User: The target is a DUF1798 domain-containing protein: MQLIDKTYQLIEECDACLHRFQEMRRLDKEPDFFQEVKPHVDEVHTRIHEWQQQSTNWIKSTYPKNLYVQQIDHAADAMEQFVVQSFFKGTSKKRFIQSIQSAQYTLKLLATKIEEGEDGA

The starting antibody Fv, numbered sequentially along each chain, is: VH: QVQLVQSGAEVKKPGSSVKVSCKASGGTLDDAFIHWVRQAPGQGLEYLGYIIPQFDNKNYNEKFKGRVTITADKSTSTAYMELSSLRSEDTAVYYCARVSYGSSIDEGFYWGQGTMVTVSS VL: DVVMTQSPLSLPVTLGQPASISCRSSQSLVGSTGFTYLYWFQQRPGQSPRRLIYKASNRASGVPDRFSGSGSGTDFTLKISRVEAEDVGVYYCMQNIQAPLTFGQGTKLEIK

Modelled complex:
């Protein structure tokens, strides 16, 4: 799977995290950790790590303007945390939403830079 | 490197309680799972339960029939395991172990140094 | 509870030779999304356990590449390609597919 596709899949997961959090709070629901949380989190963490590695390599080889490895690392760390948080109704709403928005901004910026590089070839 | 520092060895009478502490050095419990495991002298490993401190989400091994209580204090980055109604067969080294959801692909347990609890008349 | 069974329980090995430890689970350790929840730990004499292998085949950070894990479903193997003196200790498999977490009985690796 290409880096651009991995990036869009994570953007979709960010949206899914927000929706899941809202539904857990709306339904006052407690998740089944082993059946719901762990399998999904493990899958998403794998996708984040693969994306992080490929994004870092891409930045080091293409030198995009105003996009740095530190932003990739920060987004990866944030996503690893908020995918877990999204299952739990007790998560702080303001910090959680801000974390998702920040990670999505970085993901969308990367997608834009990749598409610009493909067009400029 | 994550370090877990546990409280010192204890000698207890049958019927009493023990509370073992586990402090995360150089970090927080915000993204942690804290597991508790014990090992009787010359024996294998036996699971007691876990806590996810950020959400106060807990699970106990039913074998201990409500004798175990696991708690955490996020302000001091410390988890606790309390075992009540002690018996001689509770003599063991008690370990805490940490798994972090915010810290990458390495999902192995990071173990504390262990706390020897001796129960004798 | 998921029962974890290791063999052999005692494993004398000549330095530089390969070693192999087997672990069987009473049920599949494959989760709903396809991950295999089987872990290996090493406990050296007088020390706490340390991580070796997670999710059946992935080496933990800092673990030498002479250690490898394989298997799926209910049958798993930890291999050491060339045993070194520092590898002496007890090795445990563990399942993390459901609570309570359960361990194999341990395999004591010794140098002949």
């Amino acid at each position: 799977m290409q880096l651009i596709d991995k990036t869009y899949q994570l953007i979709e997961e960010c949206d899914a995290c927000l929706h899941r959090f809202q539904e857990m709070r709306r339904l006052d629901k407690e998740p089944d950790f082993f059946q719901e949380v762990k399998p999904h989190v493990d899958e998403v963490h794998t996708r984040i790590h693969e994306w992080q590695q490929q994004s870092t390599n891409w930045i080091k080889s293409t030198y995009p303007k105003n996009l740095y490895v530190q932003q990739i690392d920060h987004a990866a760390d944030a996503m690893e945390q908020f995918v877990v948080q999204s299952f739990f109704k007790g998560t702080s709403k303001k910090r959680f939403i801000q974390s998702i928005q920040s990670a999505q901004y970085t993901l969308k910026l990367l997608a834009t830079k990749i598409e610009e590089g493909e067009d400029g070839a | 490197q994550v370090q877990l520092v546990q409280s010192g060895a204890e000698v207890k009478k049958p019927g009493s309680s023990v509370k073992v502490s586990c402090k995360a050095s150089g970090g927080t419990l915000d993204d942690a799972f804290i597991h508790w495991v014990r090992q009787a002298p010359g024996q294998g490993l036996e699971y007691l339960g876990y806590i996810i401190p950020q959400f106060d989400n807990k699970n106990y091994n039913e074998k201990f029939k409500g004798r175990v209580t696991i708690t955490a204090d996020k302000s001091t980055s410390t988890a606790y395991m309390e075992l009540s109604s002690l018996r001689s067969e509770d003599t063991a080294v008690y370990y805490c172990a940490r798994v972090s959801y915010g810290s990458s692909i390495d999902e192995g347990f990071y173990w504390g140094q262990g706390t020897m609890v001796t129960v004798s008349s | 509870d998921v029962v974890m069974t290791q063999s052999p329980l005692s494993l004398p090995v000549t330095l530089g030779q390969p070693a192999s430890i087997s672990c069987r689970s009473s049920q599949s350790l494959v989760g709903s999304t396809g991950f295999t929840y089987l872990y290996w730990f090493q406990q050296r004499p007088g020390q706490s356990p340390r991580r070796l292998i997670y999710k059946a085949s992935n080496r933990a950070s800092g673990v030498p590449d002479r250690f490898s894990g394989s298997g799926s479903g209910t049958d798993f193997t930890l291999k050491i390609s060339r045993v070194e003196a520092e590898d002496v200790g007890v090795y445990y498999c563990m399942q993390n597919i459901q609570a309570p977490l359960t361990f194999g009985q341990g395999t004591k690796l010794e140098i002949k």

Reply: All structures and outcomes here are computed predictions, untested by experiment.

User: What does light F35Y do?

Reply: Light F35 rests against target D42 and E43. With tyrosine, predicted affinity holds steady, so the start remains the reference. A hydrogen bond forms to target T46, perhaps offset by losing light K55's salt bridge to target D42.

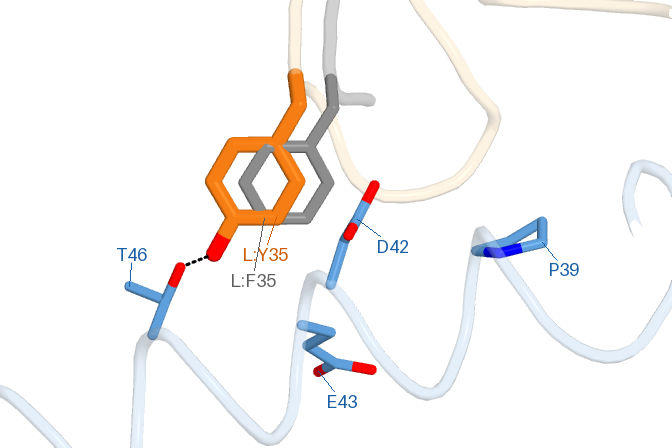
Light F35Y with target P39, D42, E43 and T46 (old side chain gray, new orange, target blue). The close-ups each come from a single predicted structure, whose polar contacts are dashed; the text follows the consensus of the predictions, so the two can differ.

User: And light T33L + light A99R?

Reply: Light T33 touches target P39 and hydrogen-bonds to its backbone, while light A99 meets target F34. This variant comes out far behind in the prediction. No reliable bound arrangement emerges, so contacts cannot explain the drop, and neither mutation can be singled out.

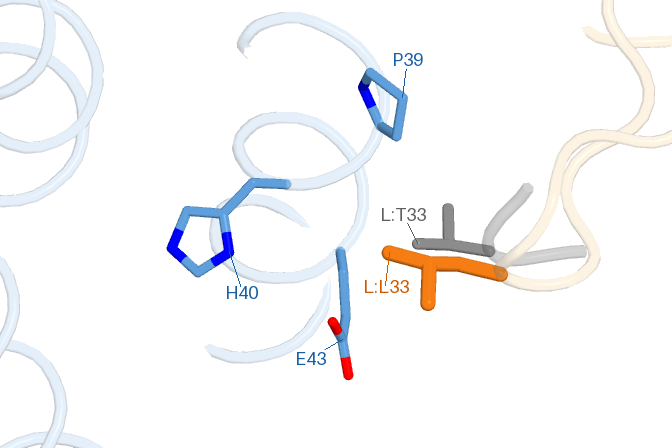
Light T33L with target P39, H40 and E43.

User: What about heavy Q54F?

Reply: Heavy Q54 only grazes target Q85. Predicted binding is essentially unchanged. Phenylalanine makes equally little contact, suggesting a peripheral position.

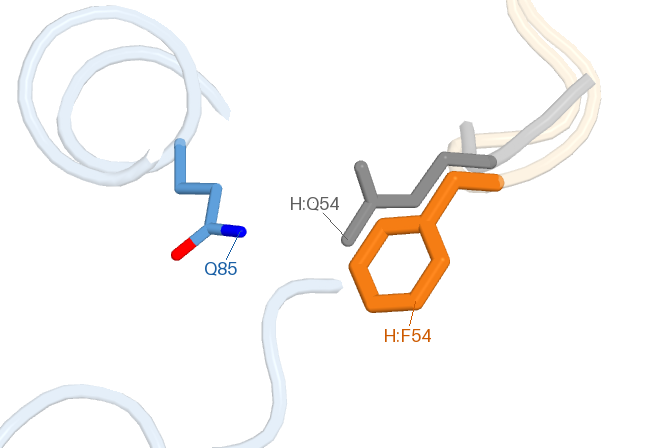
Heavy Q54F with target Q85.

User: How does heavy S104T fare?

Reply: Heavy S104, in CDR-H3, makes a backbone hydrogen bond to target E80. The variant draws level in the prediction. Threonine leans on target H49 instead, apparently an even trade.

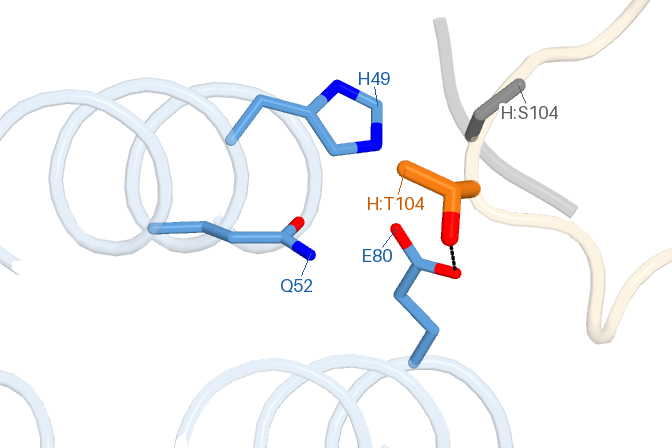
Heavy S104T with target H49, Q52 and E80.

User: And heavy G102Y?

Reply: Heavy G102, also in CDR-H3, scarcely reaches target D77, E80 and Q81. Predicted affinity rises sharply, and this variant becomes the reference. Tyrosine lies against target E80, Q81 and V84, probably covering helix surface that glycine, with no side chain, leaves bare. Heavy F33, N57 and Y101 also gain contacts, though light K55 and N96 lose polar ones.

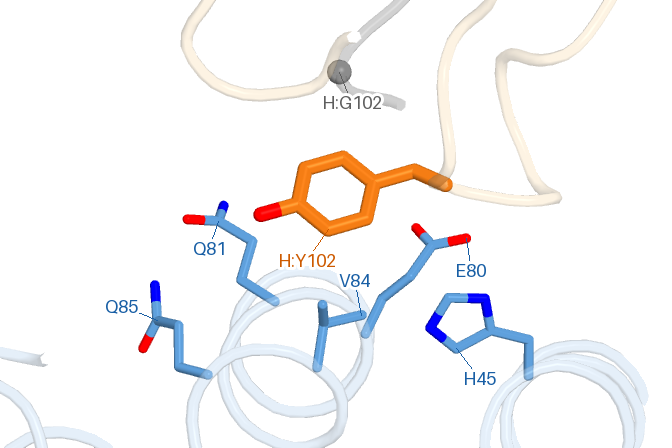
Heavy G102Y, the old binder overlaid on the new pose, with target H45, E80, Q81, V84 and Q85.

User: What happens with heavy F33H?

Reply: Heavy F33, in CDR-H1, presses against the target's own F33 and F34. Predicted affinity hardly moves, and the reference stands. Histidine keeps both contacts, so its flat ring seems an adequate substitute.

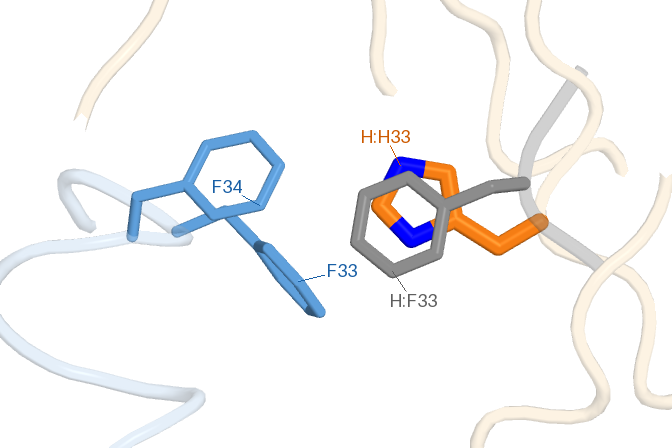
Heavy F33H with target F33 and F34.

User: And heavy F55P?

Reply: Heavy F55, in CDR-H2, covers target V84, Q85 and F88. The prediction is about even, so phenylalanine stays. Proline still meets target V84 and F88 while CDR-H3 contacts rearrange, suggesting that a smaller nonpolar surface suffices.

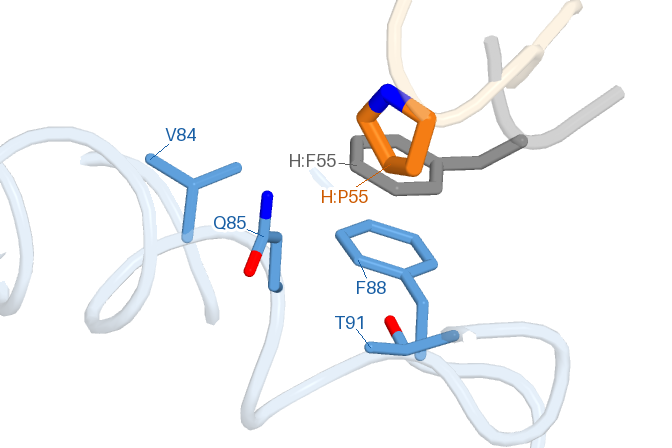
Heavy F55P with target V84, Q85, F88 and T91.

User: What does light L101Y do?

Reply: Light L101, in CDR-L3, sits against target F34. The mutation is predicted to diminish binding greatly. Tyrosine keeps that contact, but heavy Y101 parts from target F33, and hydrogen bonds disappear from heavy N57 to the target P31 backbone and from heavy S103 to target D42. The extra bulk may nudge the heavy chain out of place.

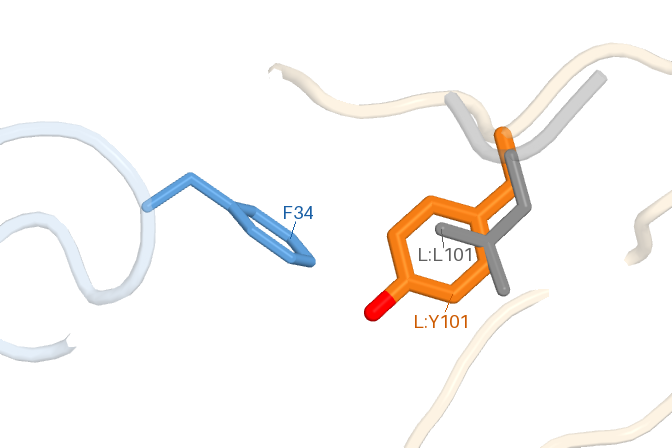
Light L101Y with target F34.

User: How about light S32G?

Reply: Light S32, in CDR-L1, just brushes target P39. Predicted affinity stays about the same. Glycine makes no lasting target contact, so the serine probably contributes little.

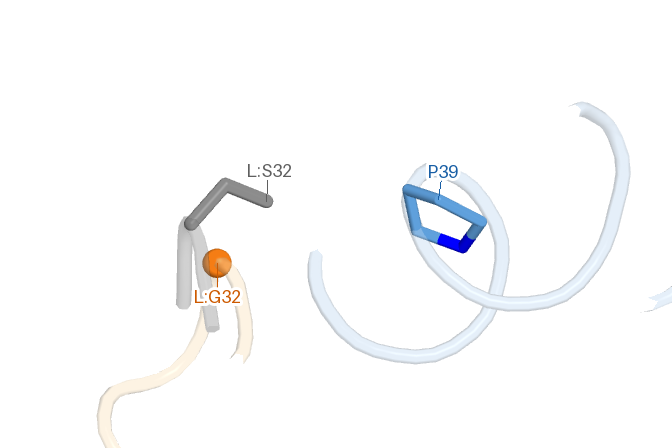
Light S32G with target P39.

User: And heavy F55N + light Q98V?

Reply: Heavy F55 spans target V84, Q85 and F88, while light Q98 skims target F34. Predicted affinity falls steeply. Asparagine retains only target F88, valine remains marginal, and other heavy-chain contacts shift. Losing nonpolar surface at heavy 55 is a plausible cause, but the pair does not isolate it.

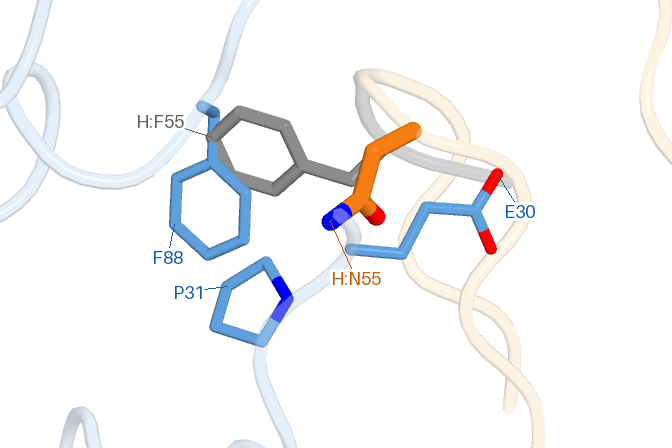
Heavy F55N, the old binder overlaid on the new pose, with target E30, P31 and F88.

User: What about heavy F33I + heavy Y101V?

Reply: Heavy F33 contacts target F33 and F34, and heavy Y101 contacts target F33 and V84. The pair roughly ties in the prediction and is not kept. Isoleucine holds target F33, while valine only grazes target V41, H45 and V84. Heavy Y50 now reaches target F33, possibly compensating.

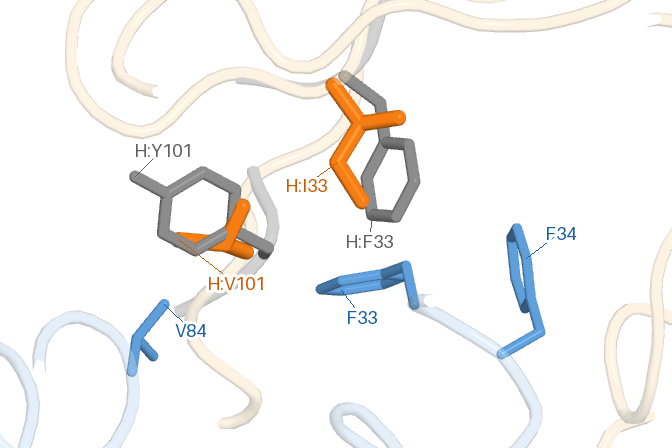
Heavy F33I + heavy Y101V with target F33, F34 and V84.

User: How does heavy N57H fare?

Reply: Heavy N57, in CDR-H2, hydrogen-bonds to target E30 and the P31 backbone, and touches target F88. The variant comes out ahead in the prediction and becomes the reference. Histidine keeps the E30 bond and F88 contact but drops the P31 bond. Its ring may suit the aromatic neighbour better, though the contacts alone do not explain the gain.

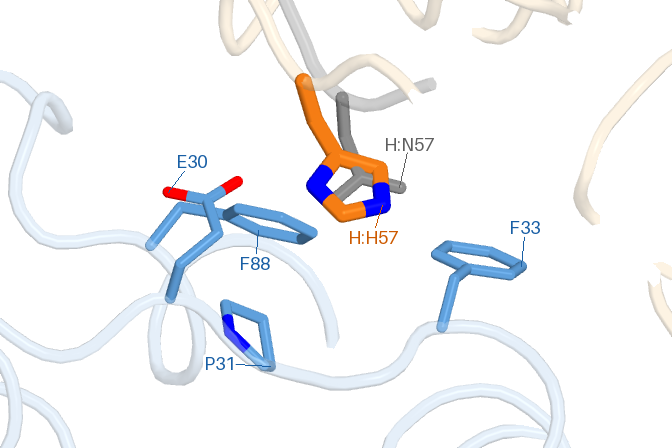
Heavy N57H with target E30, P31, F33 and F88.

User: And heavy F33Y?

Reply: Heavy F33 still lies against target F33 and F34. With tyrosine, predicted affinity falls a long way. The ring loses target F34, and heavy Y101 loses target F33, despite added contacts elsewhere. Since histidine is tolerated, the likelier problem is room for the hydroxyl rather than polarity alone.

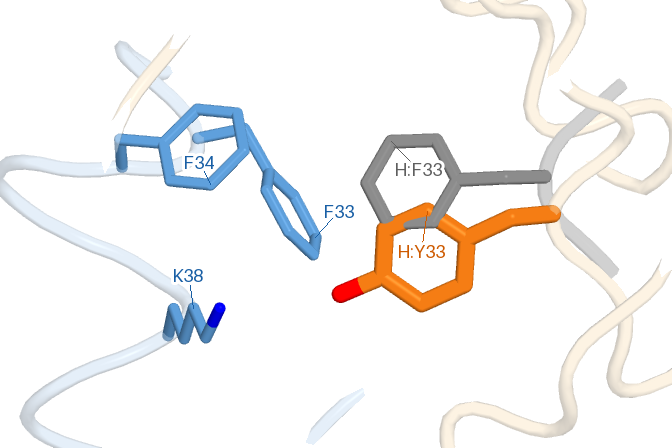
Heavy F33Y with target F33, F34 and K38.

User: What happens with heavy F55L?

Reply: Heavy F55 rests on target V84, Q85 and F88. Predicted binding is comparable, leaving the reference in place. Leucine keeps those partners and adds target F33, again suggesting that nonpolar character matters more here than aromaticity.

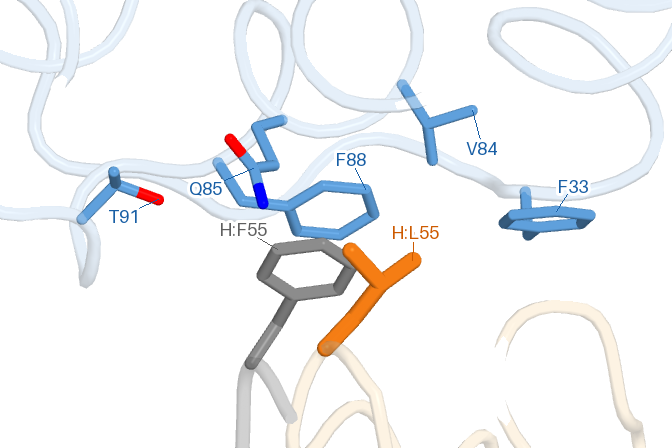
Heavy F55L with target F33, V84, Q85, F88 and T91.

User: And heavy F33L + heavy Y101I?

Reply: Both original rings touch target F33, with heavy F33 also on target F34 and heavy Y101 on target V84. The pair is predicted to boost binding and joins the reference. Leucine keeps target F33, and isoleucine keeps target V84. Heavy Y102 gains target Q81, heavy S104 gains target H45, and light T33 bonds to the target P39 backbone, while some other contacts lapse. Slimmer side chains may let the loops settle, but the similar isoleucine and valine pair only ties, so exact shape probably matters. Neither mutation can be credited alone.

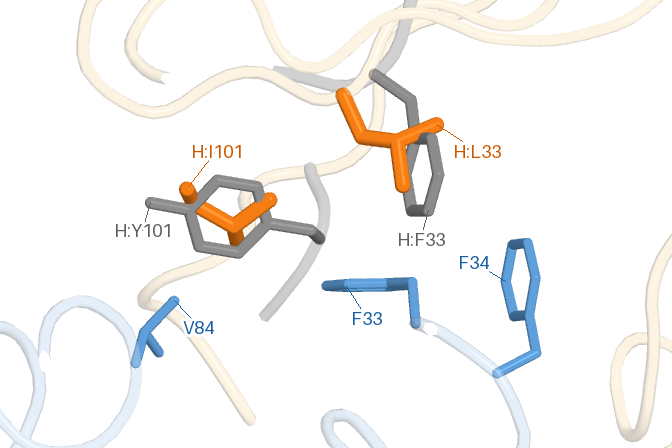
Heavy F33L + heavy Y101I with target F33, F34 and V84.

User: What does light N96E do?

Reply: Light N96, in CDR-L3, now touches target F34. Predicted affinity is little changed, so asparagine stays. Glutamate keeps that contact and adds a salt bridge to target K38, whose benefit may be cancelled by the cost of stripping water from the charges.

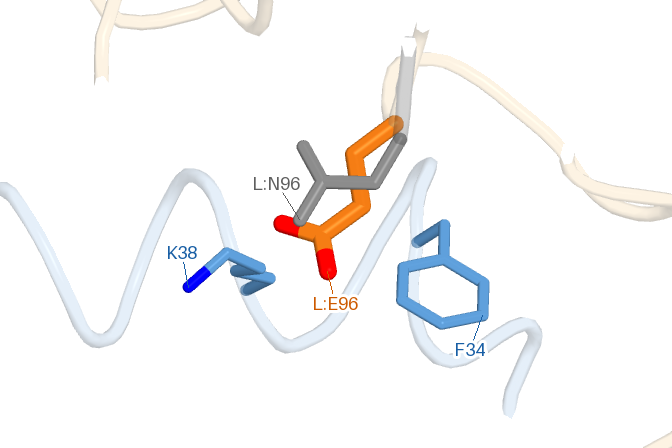
Light N96E with target F34 and K38.

User: And heavy S104T on this reference?

Reply: Here heavy S104 contacts target H45 and hydrogen-bonds to target H49. The prediction is again level. Threonine only brushes target H49, suggesting that the serine's contacts are dispensable.

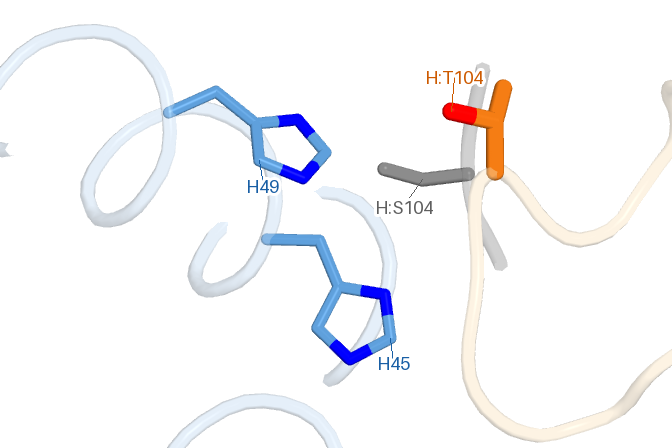
Heavy S104T with target H45 and H49.

User: Which design is best overall?

Reply: The variant carrying heavy F33L + N57H + Y101I + G102Y, which comes out far ahead of the start in the prediction, with a confidently modelled interface: VH: QVQLVQSGAEVKKPGSSVKVSCKASGGTLDDALIHWVRQAPGQGLEYLGYIIPQFDHKNYNEKFKGRVTITADKSTSTAYMELSSLRSEDTAVYYCARVSIYSSIDEGFYWGQGTMVTVSS VL: DVVMTQSPLSLPVTLGQPASISCRSSQSLVGSTGFTYLYWFQQRPGQSPRRLIYKASNRASGVPDRFSGSGSGTDFTLKISRVEAEDVGVYYCMQNIQAPLTFGQGTKLEIK

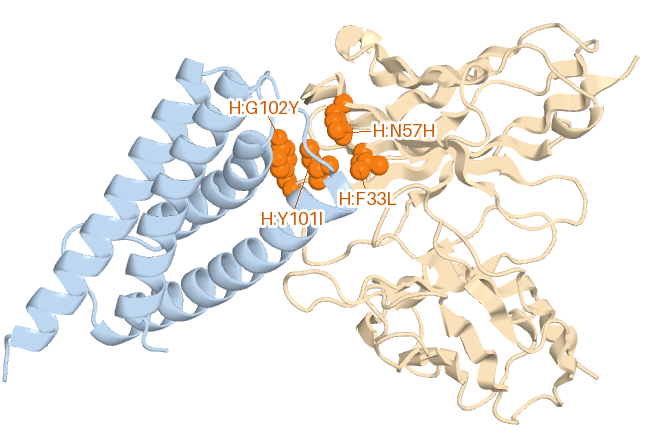
The final complex, with the target pale blue, the binder pale orange and side chains that differ from the start as orange spheres.

User: What does this target want from a binder?

Reply: The predictions favor well-fitted packing around target F33, F34, V84 and F88. The clearest single gain is tyrosine at heavy 102, against target Q81 and V84. They also favor histidine at heavy 57, by target E30 and F88, and leucine at heavy 33 together with isoleucine at heavy 101. Heavy 55 accepts nonpolar phenylalanine, leucine or proline, and light 101 suits leucine over tyrosine. Light T33, Y37 and K55 supply modelled polar contacts to target P39 and D42, though no variant isolates their value.

The predictions argue against tyrosine at heavy 33 or light 101, both beside target F34, and against light T33L + light A99R or heavy F55N + light Q98V. An added hydrogen bond at light 35 or salt bridge at light 96 brings no clear predicted gain.